# Side-chain requirements of a minibinder for ArdA

A surface that combines exposed hydrophobic side chains with many carboxylates poses two chemical problems. A binder must cover the nonpolar groups closely enough to exclude water, and it must also accommodate acidic groups that are costly to desolvate. The site examined here, on the antirestriction protein ArdA from Bacteroidaceae, was of this kind.

Target sequence, possibly a single domain: MEAKVLSEAKVYVGTYGKYNNGSLSGAWLDLSDYSDKEEFYEACRELHKDEEDAEYMFQDWENVPEGLIGESWISENFFTLRDAVEDLDDTEQEAFFVWCNYKSHD

Starting 75-residue minibinder: QPLSRAELLRQRMDEAYARGQNSPEDALPIILEVLDLEPLPAGETAEERRARKAKEKKKRRKKKRKKKKGKGKNQ

Backbone model:
Amino acid sequence: MEAKVLSEAKVYVGTYGKYNNGSLSGAWLDLSDYSDKEEFYEACRELHKDEEDAEYMFQDWENVPEGLIGESWISENFFTLRDAVEDLDDTEQEAFFVWCNYKSHD
Amino acid sequence: QPLSRAELLRQRMDEAYARGQNSPEDALPIILEVLDLEPLPAGETAEERRARKAKEKKKRRKKKRKKKKGKGKNQ
Repeated sequence: MEAKVLSEAKVYVGTYGKYNNGSLSGAWLDLSDYSDKEEFYEACRELHKDEEDAEYMFQDWENVPEGLIGESWISENFFTLRDAVEDLDDTEQEAFFVWCNYKSHD
Repeated sequence: QPLSRAELLRQRMDEAYARGQNSPEDALPIILEVLDLEPLPAGETAEERRARKAKEKKKRRKKKRKKKKGKGKNQ
């Protein structure tokens, strides 16, 4: 797998307002497109610019390790961790993913 | 025998897990320590790392622009 988990991370971004009115209007955003949390939330704002004071709802995600994202938050350290993992070689990155999965059941 | 960087990383992450540090965020300081011990590229200064990260940011912007044009390959 050439792409590492964090390099393929993506999030479906809706809003609580739209969800509470029966709409799943939103889009998948690739986290690899953003250098930091500020850029990511700027993209969320642009996506939902039709809604004043939107409260973003992360309705689904892929390739984000458990504990880095929730329904209404993303870790302050997600992008820093992504950059650090990208500086590891392939063997080291595999070790990181295996470690993240140790507790998927335990 | 001295541990390879990958072996050191795995060892330190396993030690953290045994202490109850079991989130991906707990691995961050360990990864950063390992990167400081044997940087890749070898001998990279802090200034050189900043320059490399700036180039990676530009690469991300290029990838975003290709997505806006449709497919990521020439058509």

The binder's first two helices lay against the target's nonpolar patch around Leu88, Phe96 and Trp99, while its basic third helix faced acids such as Asp33, Asp83 and Asp87. All structures and binding changes described here were computed, and none was measured.

Each variant was made from, and compared with, the best design at that point, called the working design. Substituted residues always belong to the binder, and their contact partners to the target.

## 1. Ala6→Phe + Leu9→Glu + Met13→Arg + Arg60→Ser

In helix 1, Ala6 touched the target's Glu92, Leu9 touched Leu88 and Glu92, and Met13 lay against Ala95, Phe96 and Trp99. Arg60, in helix 3, formed salt bridges with Asp83 and Glu86. Predicted binding was far weaker, and the variant could not be placed reliably. Charging two hydrophobic contacts while removing salt bridges was probably costly, although the effects could not be separated.

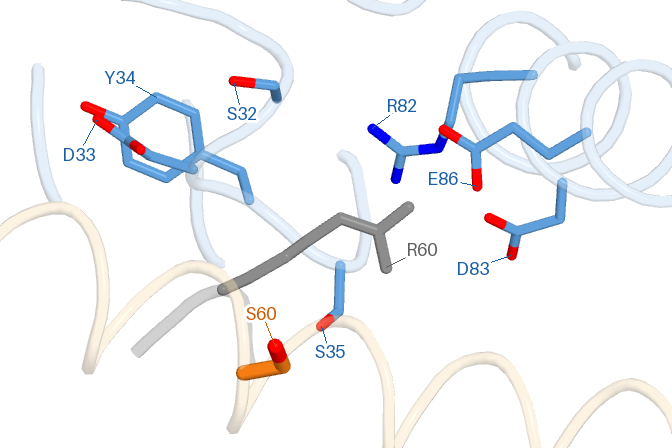
Arg60→Ser overlaid on the earlier pose near target Arg82, Asp83 and Glu86, with the old side chain gray, the new one orange and target residues blue. Here and below, any dashes link polar atoms that lie close in one sampled model; some don't hold up in repeat predictions, and the text doesn't count them.

## 2. Ala6→Asn

Ala6 rested against the target's Glu92. Predicted affinity was essentially unchanged, and the starting design was retained. Asparagine made the same contact, suggesting that this position accepted a small polar group without benefiting from it.

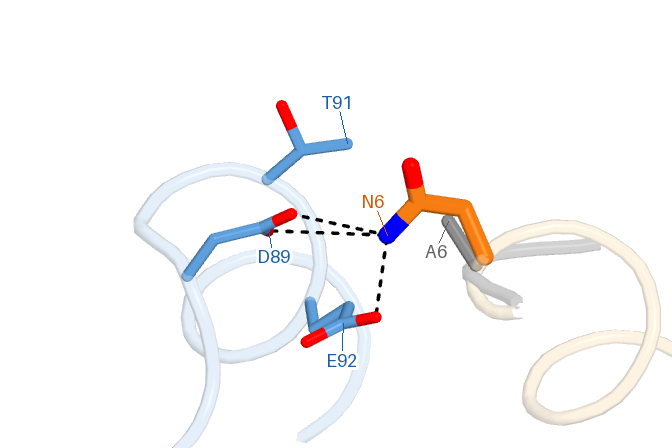
Ala6→Asn beside target Thr91 and Glu92.

## 3. Met13→Ile + Ser23→Trp + Ala27→Ile + Lys53→Asn

Met13 and Ala27 both contacted the target's Phe96 and Trp99, the loop residue Ser23 grazed Trp99 and Lys103, and Lys53 paired with Asp87. The variant scored below the working design and had no dependable pose. Added bulk may have crowded the aromatic patch, and asparagine could not replace lysine's charge.

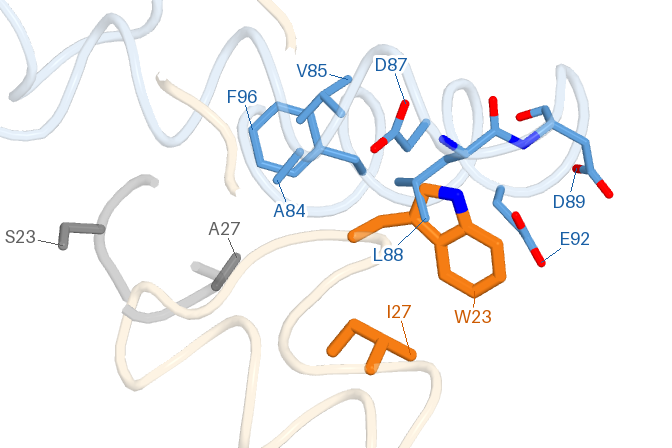
Ser23→Trp + Ala27→Ile overlaid on the earlier pose, with target Ala84, Leu88 and Phe96.

## 4. Arg5→Lys

Arg5, near the beginning of helix 1, formed a salt bridge with the target's Glu92. Predicted affinity increased, and this variant became the working design. Lysine preserved the bridge and also leaned against Glu92, while binder Lys57 gained a bridge to target Asp87. Some packing around the aromatic patch was lost, so the benefit may have reflected a small overall readjustment.

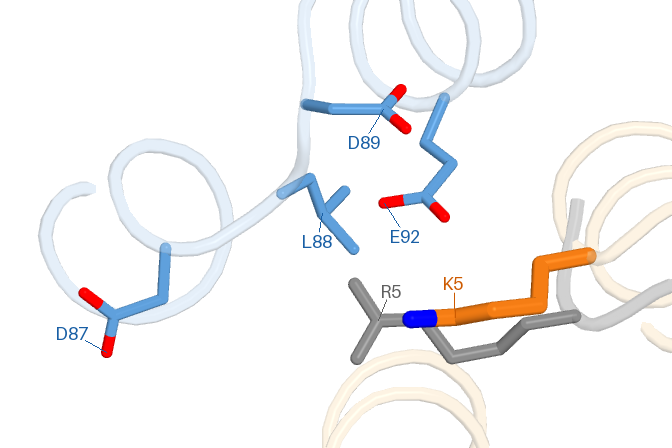
Arg5→Lys near target Asp89 and Glu92.

## 5. Leu32→Ile + Lys57→Arg

Leu32, in helix 2, only brushed the target's Ala84, whereas Lys57 lay on Asp83 and paired with Asp87. By the model, the variant was less likely to bind, and it was set aside. Ile32 made no stable contact. Arg57 reached Asp83, Glu86 and target residues 32–35, but the binder's Arg60 and Arg61 lost contacts in that same region. The arginines may have competed for the same partners.

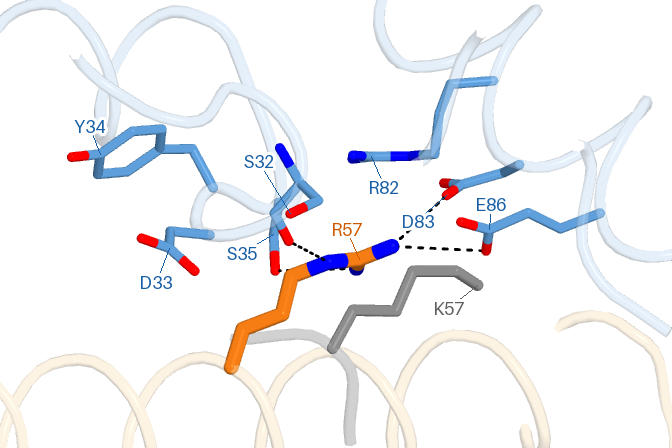
Lys57→Arg near target Ser35, Asp83 and Glu86, with the old binder overlaid on the new pose.

## 6. Pro24→Phe

Pro24, at the start of helix 2, nestled against the target's Pro65, Leu68 and Cys100. Predicted affinity decreased sharply, and no reliable complex emerged. In this sequence context, the larger ring may not have fitted without disturbing neighboring contacts.

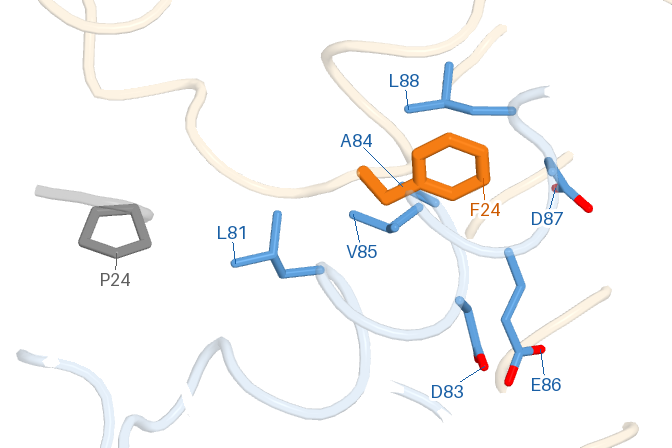
Pro24→Phe overlaid on the earlier pose, with target Leu81, Ala84 and Leu88.

## 7. Ser23→Asn + Leu28→Lys + Glu38→Arg + Lys68→Phe

Ser23 grazed the target's Trp99, and Glu38 had no regular partner. Leu28 covered Thr80 and Leu81, while Lys68 paired with Asp30 and Asp33. The variant scored far below the working design, and its placement was uncertain. A charge on the hydrophobic face and a nonpolar ring facing acids were both plausible causes.

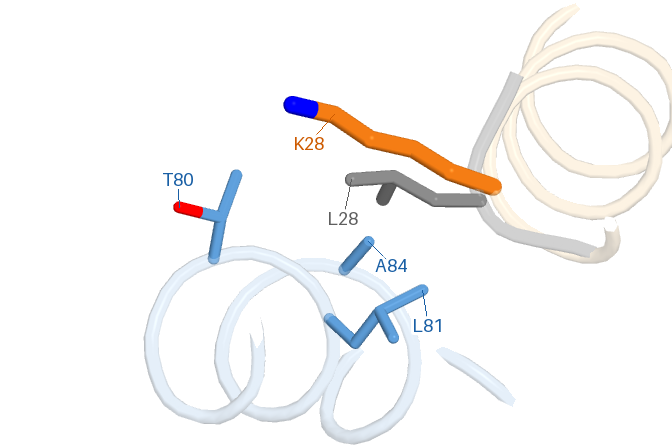
Leu28→Lys beside target Thr80, Leu81 and Ala84.

## 8. Lys5→Arg + Lys73→Ile

Lys5 paired with the target's Glu92, while Lys73, near the C-terminus, made no lasting contact. Predicted binding was stronger, and both substitutions were carried forward. Arg5 kept the same interactions, Ile73 stayed clear of the target, and binder Arg65 gained contact with target Tyr34. These contacts did little to explain the gain. Because position 5 had now changed in both directions in improved variants, neither basic residue was clearly preferable.

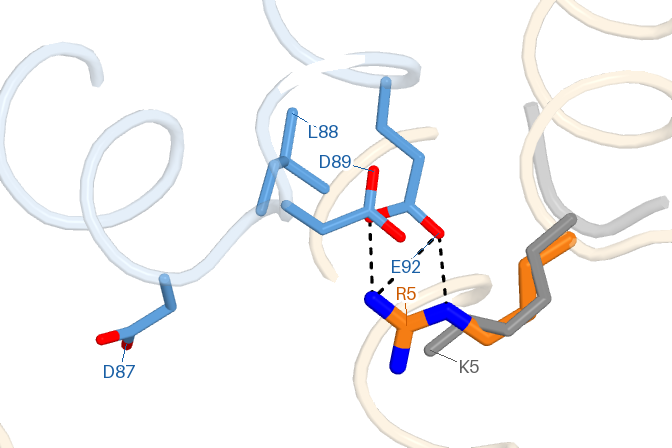
Lys5→Arg near target Asp89 and Glu92.

## 9. Met13→Tyr + Tyr17→Leu + Leu35→Glu + Asp36→Glu

Met13 lay against the target's Ala95, Phe96 and Trp99, and Tyr17 lightly touched Trp99. Leu35 covered Ala84, Asp87 and Leu88, while Asp36 had no partner. Predicted affinity decreased. Tyr13 retained methionine's contacts, Leu17 met Trp99 and Tyr102, and Glu36 remained unengaged. Glu35, however, lost leucine's packing and brought a negative charge close to Asp87, making it the likeliest cause.

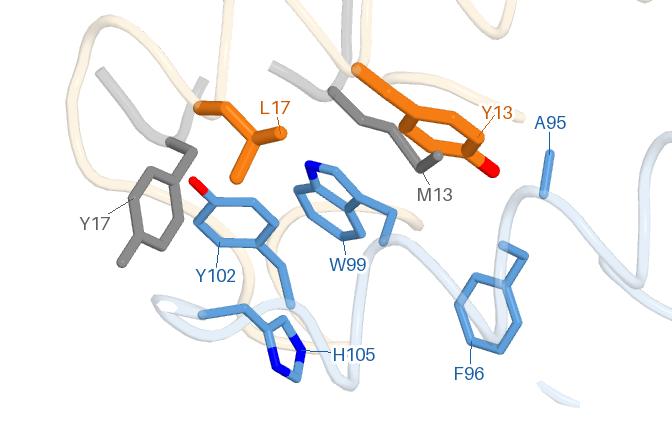
Met13→Tyr + Tyr17→Leu beside target Phe96, Trp99 and Tyr102.

## 10. Met13→Leu + Pro24→Phe

Met13 contacted the target's Ala95, Phe96 and Trp99, and Pro24 contacted Pro65, Leu68 and Cys100. The model rated this variant much less likely to bind. Leu13 stayed on Phe96 and Trp99, and Phe24 reached Leu81 and Phe96, but the pose shifted. Binder Glu25 lost its hydrogen bond to target Ser75, and binder Ala27 left Phe96. The ring apparently found room at its neighbors' expense.

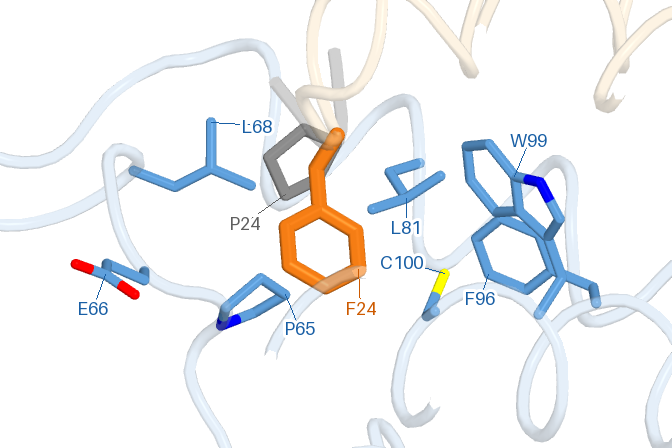
Pro24→Phe among target Pro65, Leu81, Phe96 and Cys100.

## 11. Pro24→Phe + Val34→Ile

Pro24 sat against the target's Pro65, Leu68 and Cys100, whereas Val34, in helix 2, had no consistent contact. Predicted binding was much weaker, with no trustworthy pose. The result resembled that of Phe24 alone, suggesting that Ile34 was insufficient to accommodate the ring.

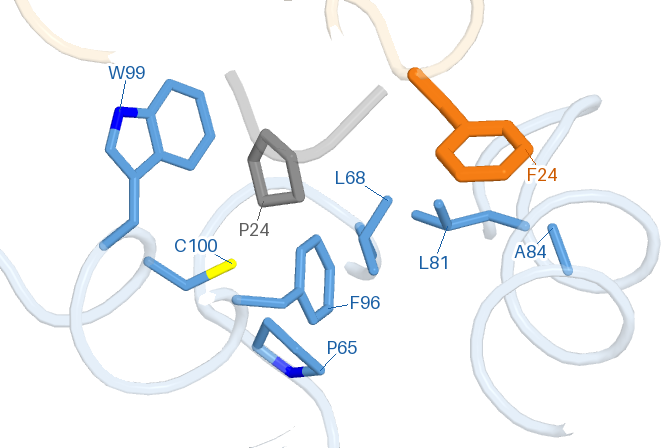
Pro24→Phe overlaid on the earlier pose near target Pro65, Leu68 and Cys100.

## 12. Met13→Leu + Val34→Ile

Met13 touched the target's Ala95, Phe96 and Trp99, with a backbone hydrogen bond to Trp99, while Val34 had no steady partner. This pair scored above the working design and replaced it. Leu13 retained only the interactions with Trp99, Ile34 brushed Glu92, and binder Lys58 gained a bridge to target Glu39. Better packing within the binder was possible, but the contacts offered no clear explanation. The result also pointed to Phe24 as the liability in variants 10 and 11.

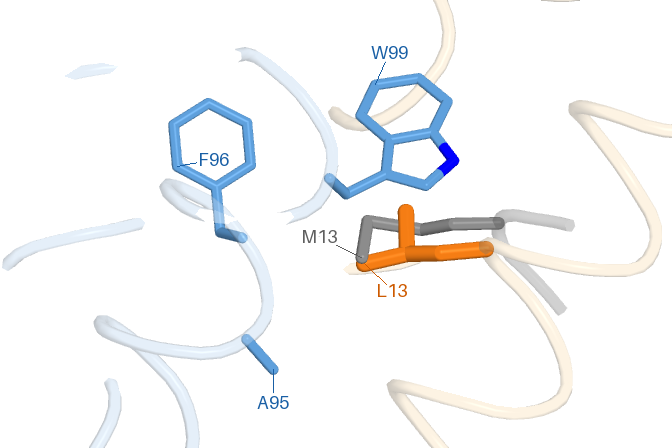
Met13→Leu beside target Ala95, Phe96 and Trp99.

## 13. Tyr17→Trp

Tyr17, late in helix 1, rested on the target's Lys103. Predicted affinity stayed about level, so tyrosine was kept. The larger indole touched Tyr102 as well as Lys103, but this extra coverage apparently offered little by itself.

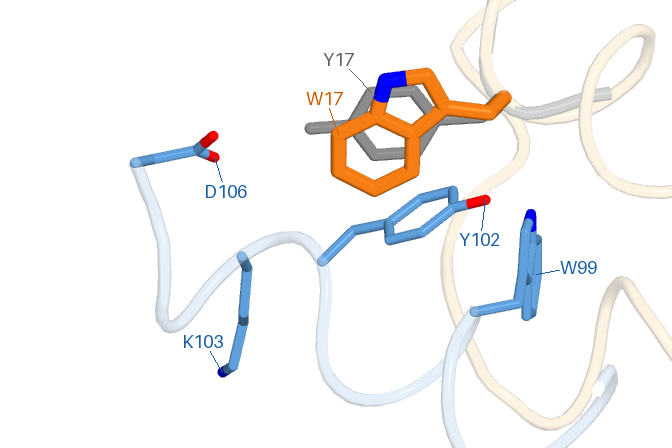
Tyr17→Trp near target Tyr102 and Lys103.

## 14. Arg5→Asn + Tyr17→Leu + Asn22→Gln + Pro24→Glu

Arg5 paired with the target's Glu92, Tyr17 touched Lys103, and Asn22 skimmed Trp99. Pro24 lay among Pro65, Glu66, Leu68 and Cys100. Predicted affinity fell steeply, and the binding mode was unresolved. Glu24 would have put a carboxylate in a largely nonpolar pocket beside Glu66, and losing the charge at position 5 may have added to the cost.

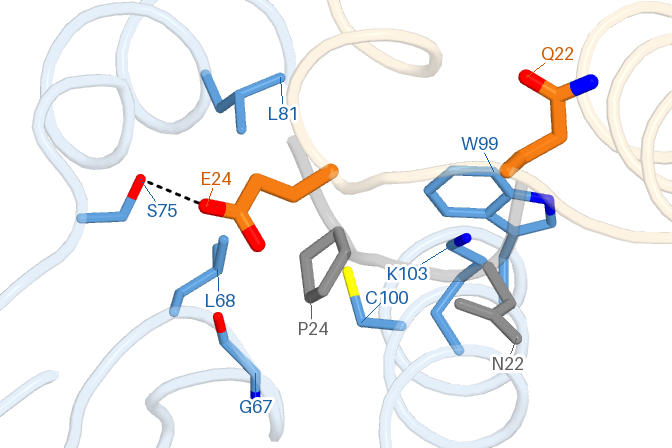
Pro24→Glu + Asn22→Gln near target Leu68, Trp99 and Cys100.

## 15. Arg5→His + Lys58→Glu

Arg5 and Lys58 formed salt bridges with the target's Glu92 and Glu39, respectively. The variant was predicted to bind more weakly. His5, shorter and mostly neutral, scarcely reached Glu92. Glu58 hydrogen-bonded to Ser35 but faced the like charge of Glu39. The new bond probably could not compensate for the lost ion pairs.

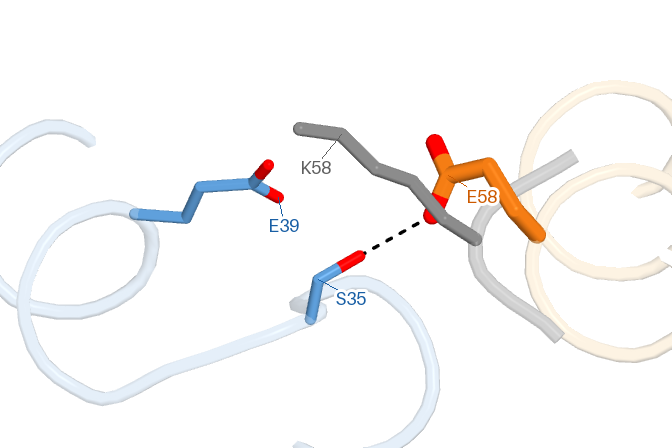
Lys58→Glu beside target Ser35 and Glu39.

## 16. Leu35→Val + Arg65→Tyr

Leu35 covered the target's Ala84, Asp87 and Leu88. Arg65 paired with Glu39 and hydrogen-bonded to the Asp33 backbone. The variant scored below the working design. The shorter Val35 reached only Asp87, Tyr65 made no persistent contact, and binder Arg61 lost packing against target Asp33 and Tyr34. Either the reduced hydrophobic reach or the missing charge could have been responsible.

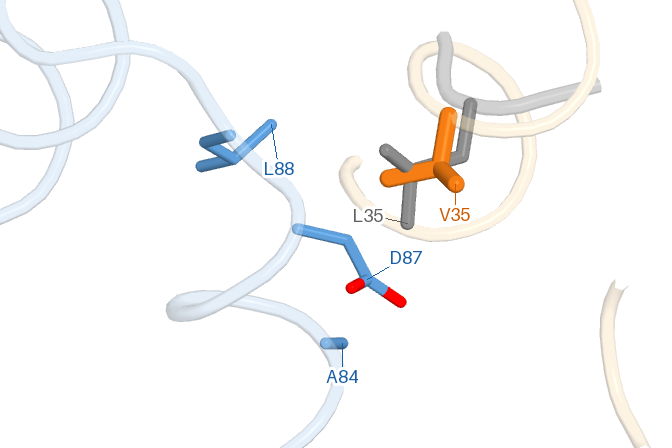
Leu35→Val beside target Ala84, Asp87 and Leu88.

## 17. Pro24→Tyr + Leu35→Trp

At opposite ends of helix 2, Pro24 touched the target's Pro65, Glu66, Leu68 and Cys100, and Leu35 touched Ala84, Asp87 and Leu88. Binding became far less likely, by the model. Tyr24 extended to Leu81, Phe96 and Trp99, and binder Glu25 again lost its bond to target Ser75. Trp35 hydrogen-bonded to the Asp87 backbone but left Ala84 and Leu88. Enlarging both ends may have prevented the helix from seating well.

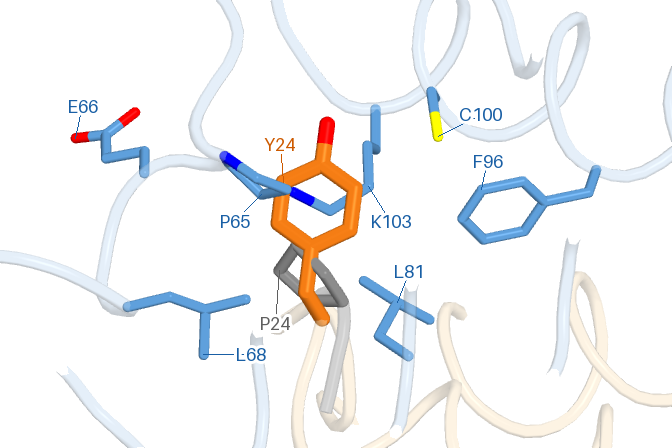
Pro24→Tyr among target Pro65, Leu81, Phe96 and Cys100.

## 18. Tyr17→Trp + Pro24→Phe + Ala46→Ile + Glu47→Ala

Tyr17 lay on the target's Lys103, and Pro24 on Pro65, Glu66, Leu68 and Cys100. Ala46 and Glu47, in helix 3, had no regular partners. Predicted affinity increased, and all four substitutions entered the working design.

Trp17 spread across Trp99, Tyr102, Lys103 and Asp106. Phe24 contacted Pro65, Glu66, Leu81, Phe96, Trp99, Cys100 and Lys103, and binder Glu25 gained a hydrogen bond to target Asn77. Positions 46 and 47 remained unengaged. Since Trp17 alone had been neutral and Phe24 had accompanied large predicted losses, the rings may have fitted cooperatively, perhaps helped by having both Leu13 and Ile34 present. No variant isolated that effect or excluded a contribution from helix 3.

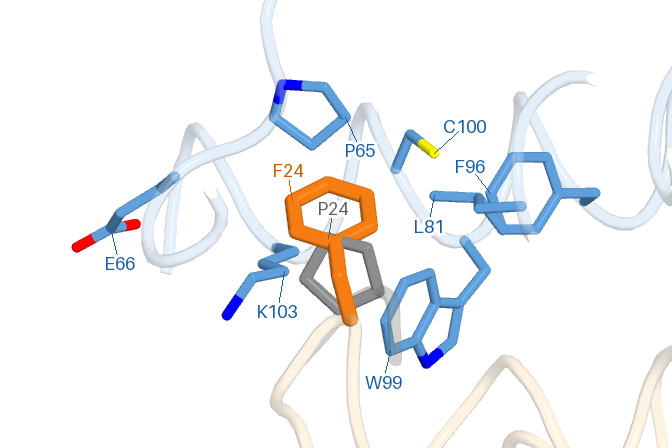
Pro24→Phe among target Pro65, Leu81, Phe96, Trp99 and Cys100.

## 19. Leu9→Tyr + Leu35→Ile + Arg61→Gln + Arg65→Asn

Leu9 touched the target's Leu88 and Glu92, and Leu35 touched Ala84, Asp87 and Leu88. Arg61 paired with Asp83 and Glu86, Arg65 paired with Glu39, and both lay against the loop around Tyr34. Predicted binding was far weaker. Ile35 preserved leucine's contacts, while Tyr9 lost Leu88 and hydrogen-bonded to the Glu92 backbone. Gln61 only skimmed the loop, and Asn65 kept just a bond to the Asp33 backbone. Removal of the salt bridges was probably a major cost.

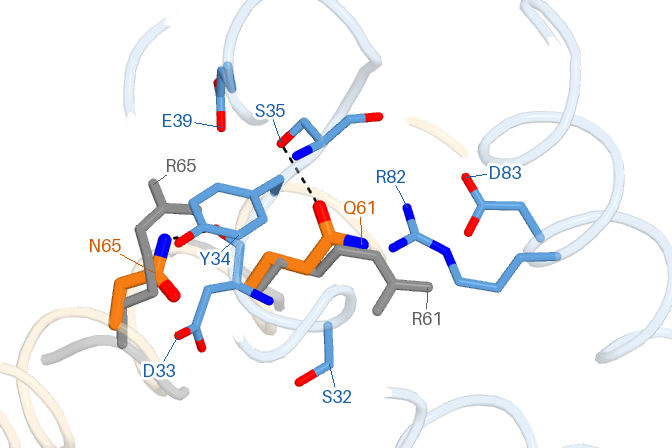
Arg61→Gln + Arg65→Asn near target Asp33, Tyr34, Glu39 and Asp83.

## The resulting design

Variant 18 was the best overall. It scored far above the starting design and had a confidently predicted interface. It carried Met13→Leu + Tyr17→Trp + Pro24→Phe + Val34→Ile + Ala46→Ile + Glu47→Ala + Lys73→Ile.

Final sequence: QPLSRAELLRQRLDEAWARGQNSFEDALPIILEILDLEPLPAGETIAERRARKAKEKKKRRKKKRKKKKGKGINQ

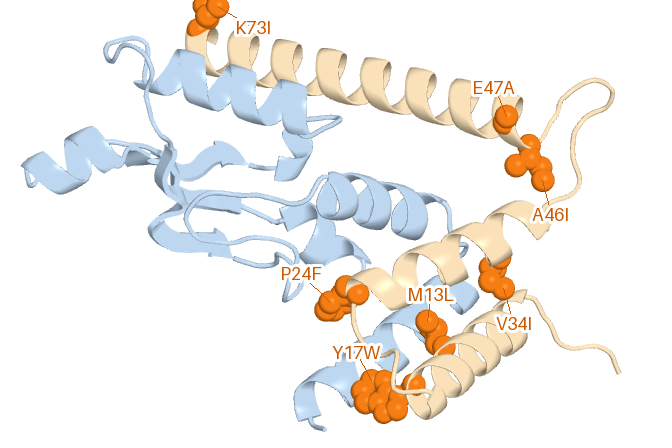
The whole final complex, with the target pale blue, the binder pale orange and side chains that differ from the start as orange spheres.

## What the predictions favored

The predictions favored a continuous hydrophobic face. Binder Leu9, Leu13, Ala27, Leu28, Ile31 and Leu35 covered the target's Leu81, Ala84, Leu88, Phe96 and Trp99. Leucine suited position 35, where isoleucine kept the same contacts but valine, tryptophan and glutamate did not. Binder Trp17 and Phe24 extended the face toward target Tyr102 and Pro65, although Phe24 was favored only in the final combination.

Around this core, the model favored long basic side chains: arginine or lysine at binder position 5 for target Glu92, and Lys57, Lys58, Arg60, Arg61, Lys64, Arg65 and Lys68 for target Asp30, Asp33, Glu39, Asp83, Glu86 and Asp87. Most of the evidence came from combined substitutions, but it argued against placing charges on the hydrophobic face, neutralizing or reversing these basic residues, and enlarging position 24 without regard to its neighbors.